# Reading an antibody interface on a Lar family protein, one mutation at a time

The target is a restriction alleviation protein of the Lar family, from Bacteroidales. Proteins of this family are known for helping foreign DNA escape bacterial restriction enzymes. The binder is an antibody Fv, a heavy and a light variable domain. Everything here, structures and outcomes alike, is computed rather than measured: a model judged how well each design should bind, and no experiment has checked it.

Target sequence: MNKKVILPCPFCGEIPVLERQYLPASLCLSCKNDNCYVNPAIEITVFCKQNSDGFTFAPQFEQHENEIIEKWNKRNV

Starting binder sequence: VH: EVQLVQSGGDLVQPGGSLRLSCAVSGFTFRLYRMTWVRQAPGRGLEWVSLISLTGNTYYADSVKGRFTISRDNSKNTLYLQMNSLRVEDTAVYYCARVGNYSGSTDPFDYWGQGTLVTVSS VL: DIQMTQSPSALSASVGDRVTITCQASQDIDTHLNWYQQKPGKAPKLLIYDASKLHTGVPSRFSGGGSGTDFTFTISSLQPEDIATYYCHQYFSSPLTFGQGTKVELK

Structure prediction before any mutation:
Amino acid sequence: MNKKVILPCPFCGEIPVLERQYLPASLCLSCKNDNCYVNPAIEITVFCKQNSDGFTFAPQFEQHENEIIEKWNKRNV
Amino acid sequence: EVQLVQSGGDLVQPGGSLRLSCAVSGFTFRLYRMTWVRQAPGRGLEWVSLISLTGNTYYADSVKGRFTISRDNSKNTLYLQMNSLRVEDTAVYYCARVGNYSGSTDPFDYWGQGTLVTVSS
Amino acid sequence: DIQMTQSPSALSASVGDRVTITCQASQDIDTHLNWYQQKPGKAPKLLIYDASKLHTGVPSRFSGGGSGTDFTFTISSLQPEDIATYYCHQYFSSPLTFGQGTKVELK
């Protein structure tokens, strides 16, 4: 899968941060600029796939990265 | 300097209610996830609850339906509302900040001083 | 729930000794494990995150290693100020679970 480009924060223009979270398994894309005053953030849960051992689970972060980026990049022009 | 200052601990009867507070300073509160961890006397650490940047809340099964985590970003304060308290809820309660180093970890990097909640008749 | 088993539960060592604590997860957690130090009457303090990475300001005598289910925490040369209880903590899946702790005492 080709990784989509993450657009700057629509309120302050700074580069947002994409984070992997494990509480629960999720992606968070957010503006961390102290001077933004809006600091938009979005989160999505990610699926966990059972590993080949049949007993352990792996979060599927890469498969959800374009999804959260597309949600972040939506703008009303 | 990062500081988490806790209050609200008390002695309560079973079935009672109590609200814990965690006032923070030295960092931009609205940008961090926050958590509660408890420690029964002479026992180990037990995770209780977490609140995300978007307001999603998560709970340990032992407290789900009885405890509510919340935050007021305008007051830089994290809360834990505890209802229907049981003797087994007796513990020191810690608030903690959730860090995210290199975008792939969730360490609890700064902790409050702890506040004792005692539930007994 | 993922159980975390620490061993030993307690140990005594002399200043200068190498101290090793192990932590075993009930399932593969990759490197999603932290180590905390707790001194009596104090809140826990983060030492190591992501199994092996030192938190800011932590002395280099502390180290961690492992992945999957078996993890180690090492103090290369025990100092008097290292007397504490040490906890491992998995953050791979909810509910988050801590090991039962290892109490380190001076001999």

Residues are numbered sequentially along each chain, not by an antibody scheme. H: and L: mark the binder's heavy and light chains; residues without a prefix belong to the target.

The site combines strand residues, including Glu19, Arg20, Gln21 and Glu43, with loop residues such as Tyr22, Leu23, Pro24, Asp34, Asn39 and Phe55 to Phe57. It is a mixed surface, with acidic and polar spots around a greasy patch at Tyr22 and Leu23. In the starting model the heavy chain covers most of the polar part, while the light chain leans on Tyr22, Leu23 and Thr56.

Each trial changes the working design, which is replaced only when a variant is predicted to bind better.

## Trial 1: H:S104D/L:Y91F

Does H:S104D/L:Y91F, one mutation in each chain's third CDR loop, make the binder stick better to the target?

Prediction: No, binding stays roughly where it was, and the working design is unchanged. H:Ser104 only grazes Arg20 and Tyr22, and H:Asp104 does the same. L:Tyr91 rests against Tyr22, a contact that thins once Phe replaces it. The pair was tested together, so small opposing effects could be hidden.

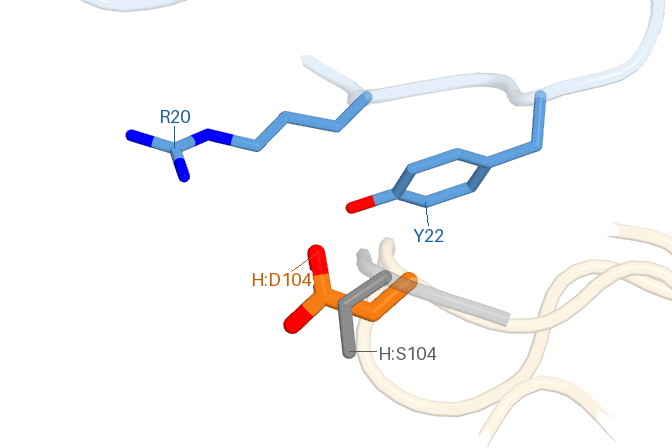
H:S104D near Arg20 and Tyr22, with the old side chain in gray, the new one in orange and the target's residues in blue. Throughout, dashed lines are the polar contacts of just the one model drawn; some don't hold up in repeat predictions, and the text doesn't count them.

## Trial 2: L:L33V

Keep, cut, or indifferent: what is the call on L:L33V, in the first light-chain CDR?

Prediction: Indifferent; binding is flat, and the working design stands. L:Leu33 has no steady contact with the target, and neither does L:Val33. Swapping one greasy side chain for a slightly smaller one, away from the interface, probably gives the target little to notice.

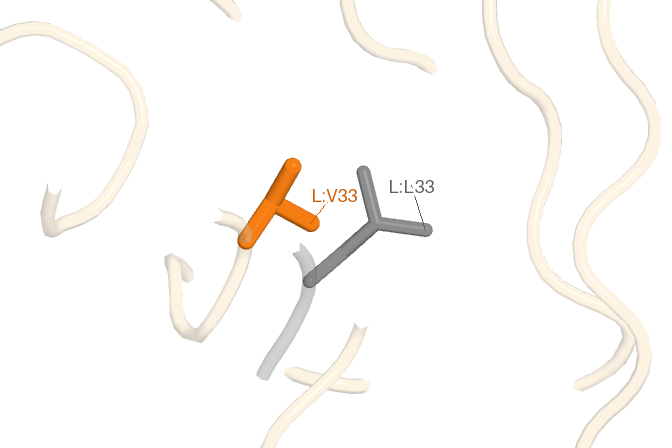
L:L33V, with no target residue close enough to be drawn.

## Trial 3: L:K53R

How does L:K53R, in the second light-chain CDR, look for binding?

Prediction: Unremarkable, with binding unchanged and nothing carried forward. Lys and Arg are both positively charged, and neither side chain reaches the target steadily here. The likely reading is that this position sits outside the working interface.

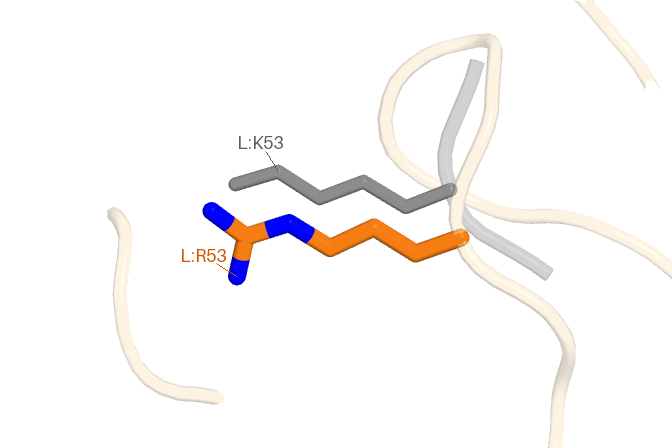
L:K53R, with no target residue close enough to be drawn.

## Trial 4: H:N56G

Consider H:N56G, in the second heavy-chain CDR. Does it raise, lower, or preserve binding to the target?

Prediction: It preserves it, so the working design keeps Asn56. That is instructive, because H:Asn56 hydrogen-bonds to Glu43 and Gly, having no side chain, loses that contact. H:Ser52 and H:Thr54 also bond to Glu43 in the working design, which may be why this one can be spared.

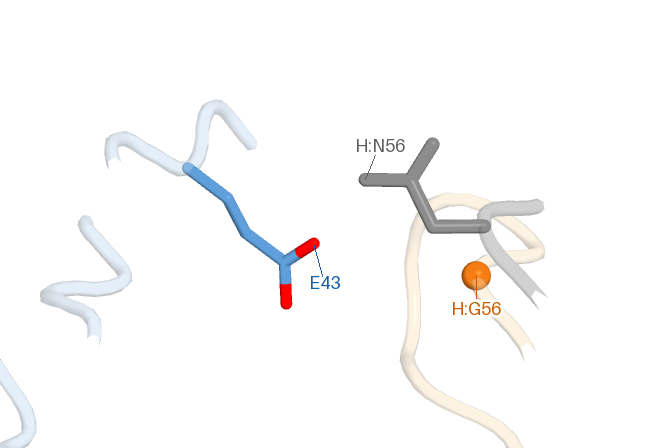
H:N56G beside Glu43.

## Trial 5: H:R33W

Better, worse, or tie: which tag fits H:R33W, in the first heavy-chain CDR?

Prediction: Worse, and by a large margin; Arg33 stays. H:Arg33 lies against Gln21 and hydrogen-bonds to it. For H:Trp33 the model settles on no reliable placement, so its contacts can't be read. Trp is bulky, aromatic and uncharged, and it probably can't stand in for a long, charged Arg at this polar spot.

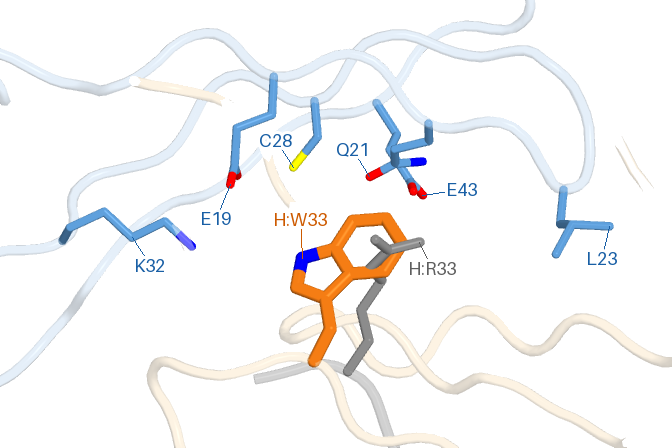
H:R33W with Glu19, Gln21, Leu23, Cys28, Lys32 and Glu43.

## Trial 6: H:N100T

Is H:N100T, in the third heavy-chain CDR, tolerated without loss of affinity?

Prediction: Yes, tolerated, with affinity unchanged; the working design keeps Asn100. H:Asn100 hydrogen-bonds to Glu19 and rests against it. H:Thr100 keeps the hydrogen bond but gives up the broader contact, while H:Arg30 settles against Asn39. Thr is also small and polar, which plausibly explains the even result.

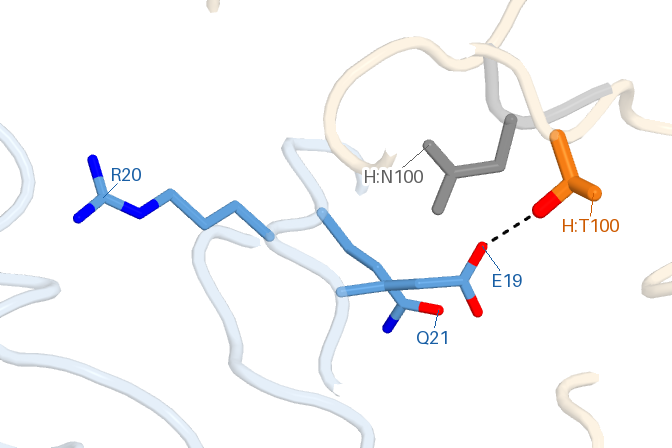
H:N100T with Glu19, Arg20 and Gln21.

## Trial 7: H:T54H

Would H:T54H, in the second heavy-chain CDR, improve the grip on the target?

Prediction: No, it makes binding much worse, and Thr54 remains. H:Thr54 nestles against Ala41, Ile42 and Glu43 and hydrogen-bonds to Glu43. The model can't place H:His54 with confidence. His is larger than Thr, so crowding is a reasonable suspicion, though not something the model shows.

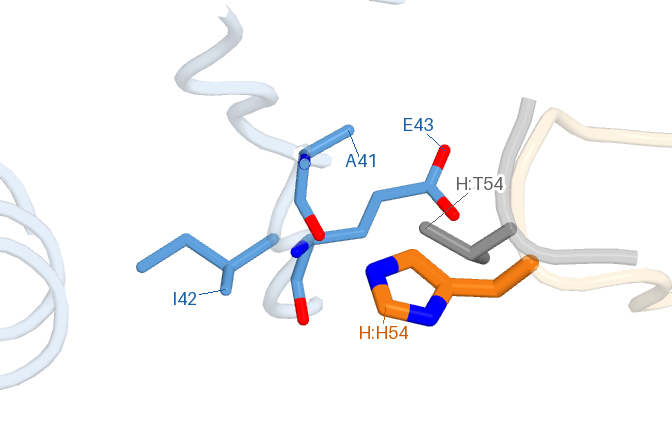
H:T54H with Ala41, Ile42 and Glu43.

## Trial 8: H:R33Y/H:N100H

What about H:R33Y/H:N100H, which changes the first and third heavy-chain CDRs at once: keep, cut, or indifferent?

Prediction: Cut; binding worsens, and both original residues stay. The working design has H:Arg33 on Gln21 and H:Asn100 on Glu19, each with a hydrogen bond. Neither replacement gets a dependable placement. Losing the charge of Arg33 may be part of the trouble, but the pair can't be untangled here.

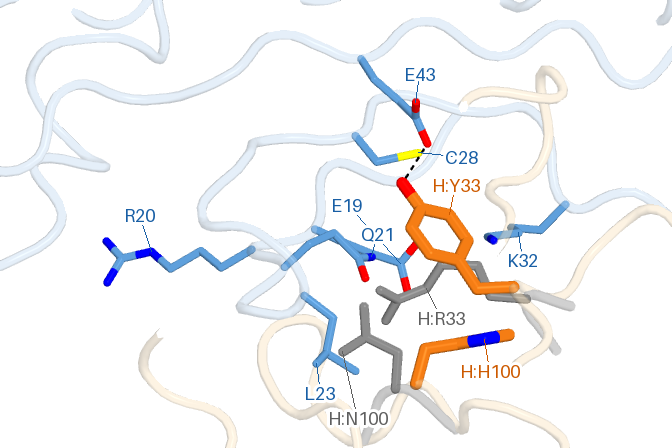
H:R33Y/H:N100H with Glu19, Arg20, Gln21, Leu23, Cys28, Lys32 and Glu43.

## Trial 9: L:D28T

How promising is L:D28T, in the first light-chain CDR?

Prediction: Unremarkable; binding holds level and the working design is unchanged. Neither L:Asp28 nor L:Thr28 touches the target steadily. The neighboring L:Gln27 gains a hydrogen bond to Thr56, yet that brings no predicted benefit, a reminder that one more modelled contact needn't mean tighter binding.

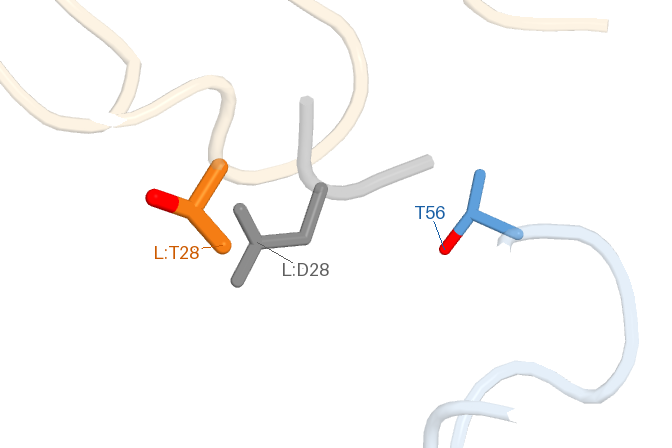
L:D28T near Thr56.

## Trial 10: H:T54K

Take H:T54K, a second substitution at heavy-chain position 54. Does it raise, lower, or preserve binding?

Prediction: It lowers it, so Thr54 stays again. H:Lys54 still rests against Glu43, but the hydrogen bond and the contacts with Ala41 and Ile42 are gone. A positive charge beside an acidic Glu sounds attractive, but it apparently doesn't repay what the compact Thr provided.

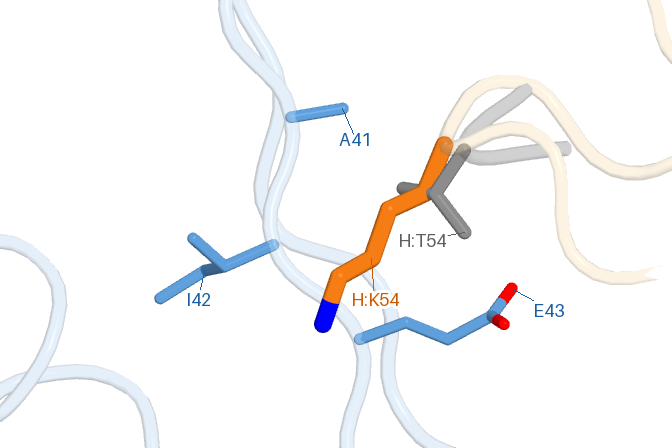
H:T54K with Ala41, Ile42 and Glu43.

## Trial 11: H:D106L

How should H:D106L, in the third heavy-chain CDR, be tagged: better, worse, or tie?

Prediction: Worse, by a large margin; Asp106 is retained. Its side chain hydrogen-bonds to the backbone of Tyr22. Leu's side chain is purely hydrocarbon and can't form such a bond, which likely accounts for much of the drop. The model gives H:Leu106 no trustworthy position, so nothing can be said about new contacts.

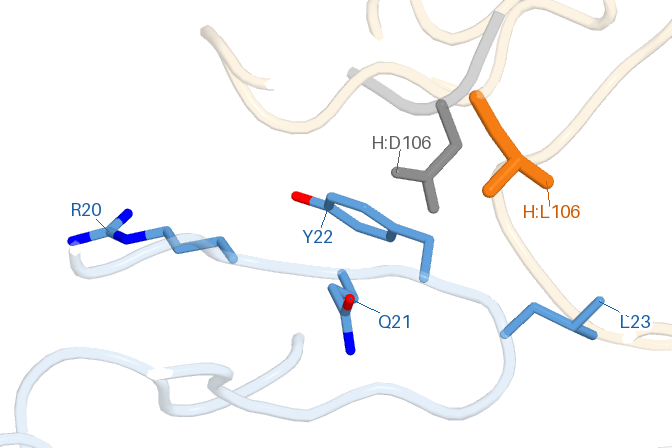
H:D106L with Arg20, Gln21, Tyr22 and Leu23.

## Trial 12: L:F92E

Can the binder accept L:F92E, in the third light-chain CDR, without losing affinity?

Prediction: Yes, with affinity unchanged, though nothing is gained and Phe92 stays. L:Phe92 makes only glancing contact with Tyr22 and Phe57. L:Glu92 keeps the light touch on Tyr22 and loses the one on Phe57. With so little contact to begin with, even a change from aromatic to charged seems to cost little.

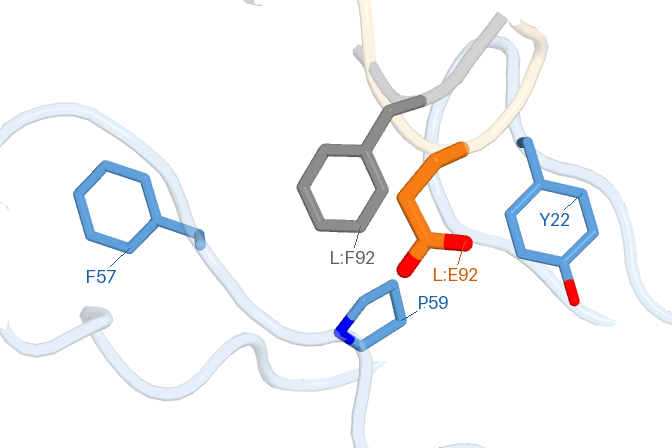
L:F92E with Tyr22, Phe57 and Pro59.

## Trial 13: L:F92A

Does L:F92A, at the same light-chain position, help the binder hold the target?

Prediction: Yes, it improves binding, and Ala92 joins the working design. L:Ala92 brushes Tyr22 and Phe57 much as Phe did. The visible change is next door, where L:Gln27 now rests against Phe55 and hydrogen-bonds to its backbone. Perhaps a small, uncharged side chain suits this spot better than a bulky or charged one.

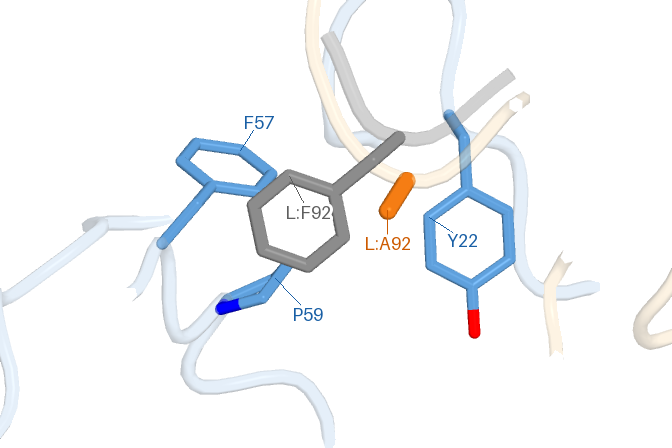
L:F92A with Tyr22, Phe57 and Pro59.

## Trial 14: L:L96A

With L:F92A in place, what is the call on L:L96A, in the same CDR: keep, cut, or indifferent?

Prediction: Keep; binding improves again, and Ala96 is carried forward. L:Ala96 still touches Leu23, as Leu did. Around it, H:Phe108 and L:Tyr91 now reach Leu23, while H:Trp47 loses its contact there and L:Gln27 drops its hydrogen bond to the Phe55 backbone. The smaller side chain may let aromatic neighbors share Leu23.

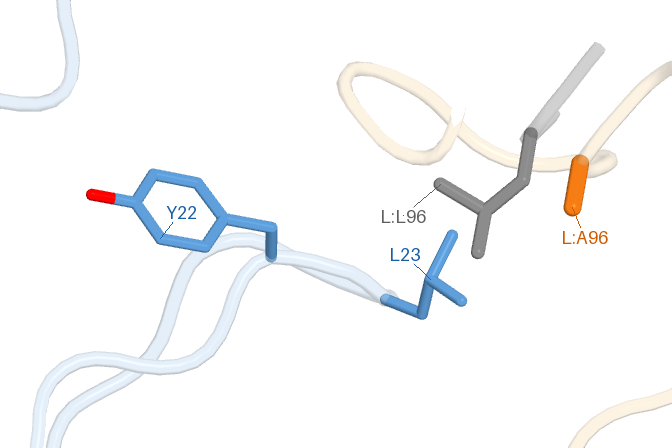
L:L96A with Tyr22 and Leu23.

## Trial 15: H:S104E/L:S94M

How does H:S104E/L:S94M, one mutation in each chain's third CDR, look for binding?

Prediction: Promising: binding improves, and both mutations enter the working design. H:Glu104 merely grazes Arg20 and Tyr22, as Ser did. L:Ser94 barely meets Leu23, whereas L:Met94 lies against Leu23 and Pro24, though L:Ala92 loses its contact with Phe57. Greasy Met meeting greasy residues is a plausible source of the gain, but the two mutations weren't separated.

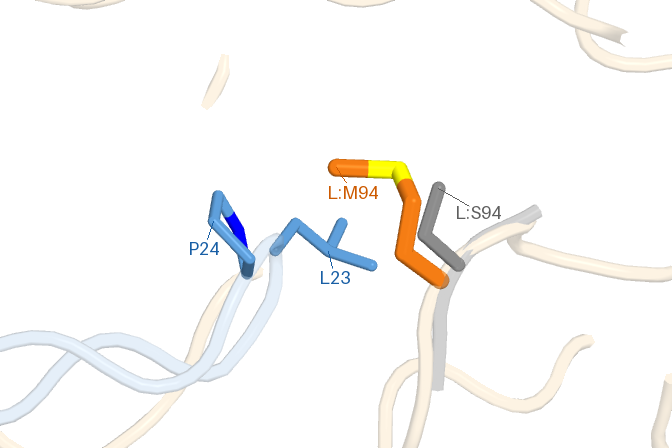
L:S94M with Leu23 and Pro24.

## The finished design

The last working design is the overall best, carrying L:F92A, L:L96A, H:S104E and L:S94M. It is predicted to bind far better than the start, with moderate confidence in its modelled interface.

Final binder sequence: VH: EVQLVQSGGDLVQPGGSLRLSCAVSGFTFRLYRMTWVRQAPGRGLEWVSLISLTGNTYYADSVKGRFTISRDNSKNTLYLQMNSLRVEDTAVYYCARVGNYSGETDPFDYWGQGTLVTVSS VL: DIQMTQSPSALSASVGDRVTITCQASQDIDTHLNWYQQKPGKAPKLLIYDASKLHTGVPSRFSGGGSGTDFTFTISSLQPEDIATYYCHQYASMPATFGQGTKVELK

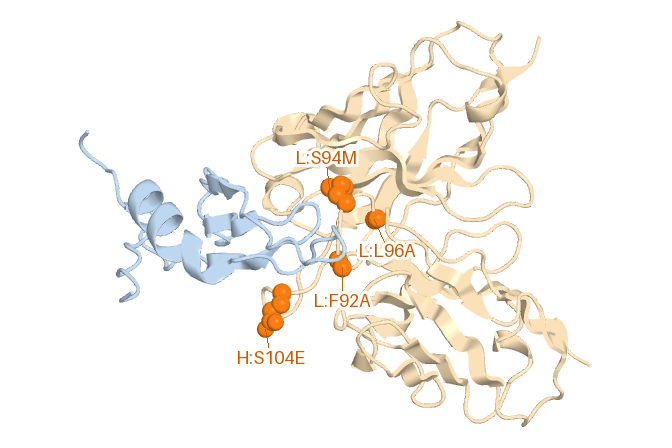
The whole final complex, with the target in pale blue, the binder in pale orange and the side chains that differ from the start as orange spheres.

## What this target wants from a binder

The predictions favor a polar, closely fitted heavy chain. At H:33 they favor Arg, which meets Gln21: Trp is predicted to be far worse, and Tyr also fell short, though only alongside H:N100H. At H:54 they favor compact Thr against Ala41, Ile42 and Glu43, over both His and Lys. At H:106 they favor Asp, whose side chain bonds to the Tyr22 backbone; greasy Leu is best avoided.

Not every polar contact is equally precious. H:Asn56 can become Gly, and H:Asn100 can become Thr, with little predicted change.

Around Leu23 and Pro24, the light chain appears to want modest, greasy side chains: Ala at L:96 and, more tentatively, Met at L:94, since that one arrived together with H:S104E. At L:92, small Ala is favored over Phe and Glu. Position H:104 remains unsettled, because both acidic replacements were tried only in pairs.

The broader lesson is to protect the few polar anchors, then tune the greasy patch by fit rather than by bulk.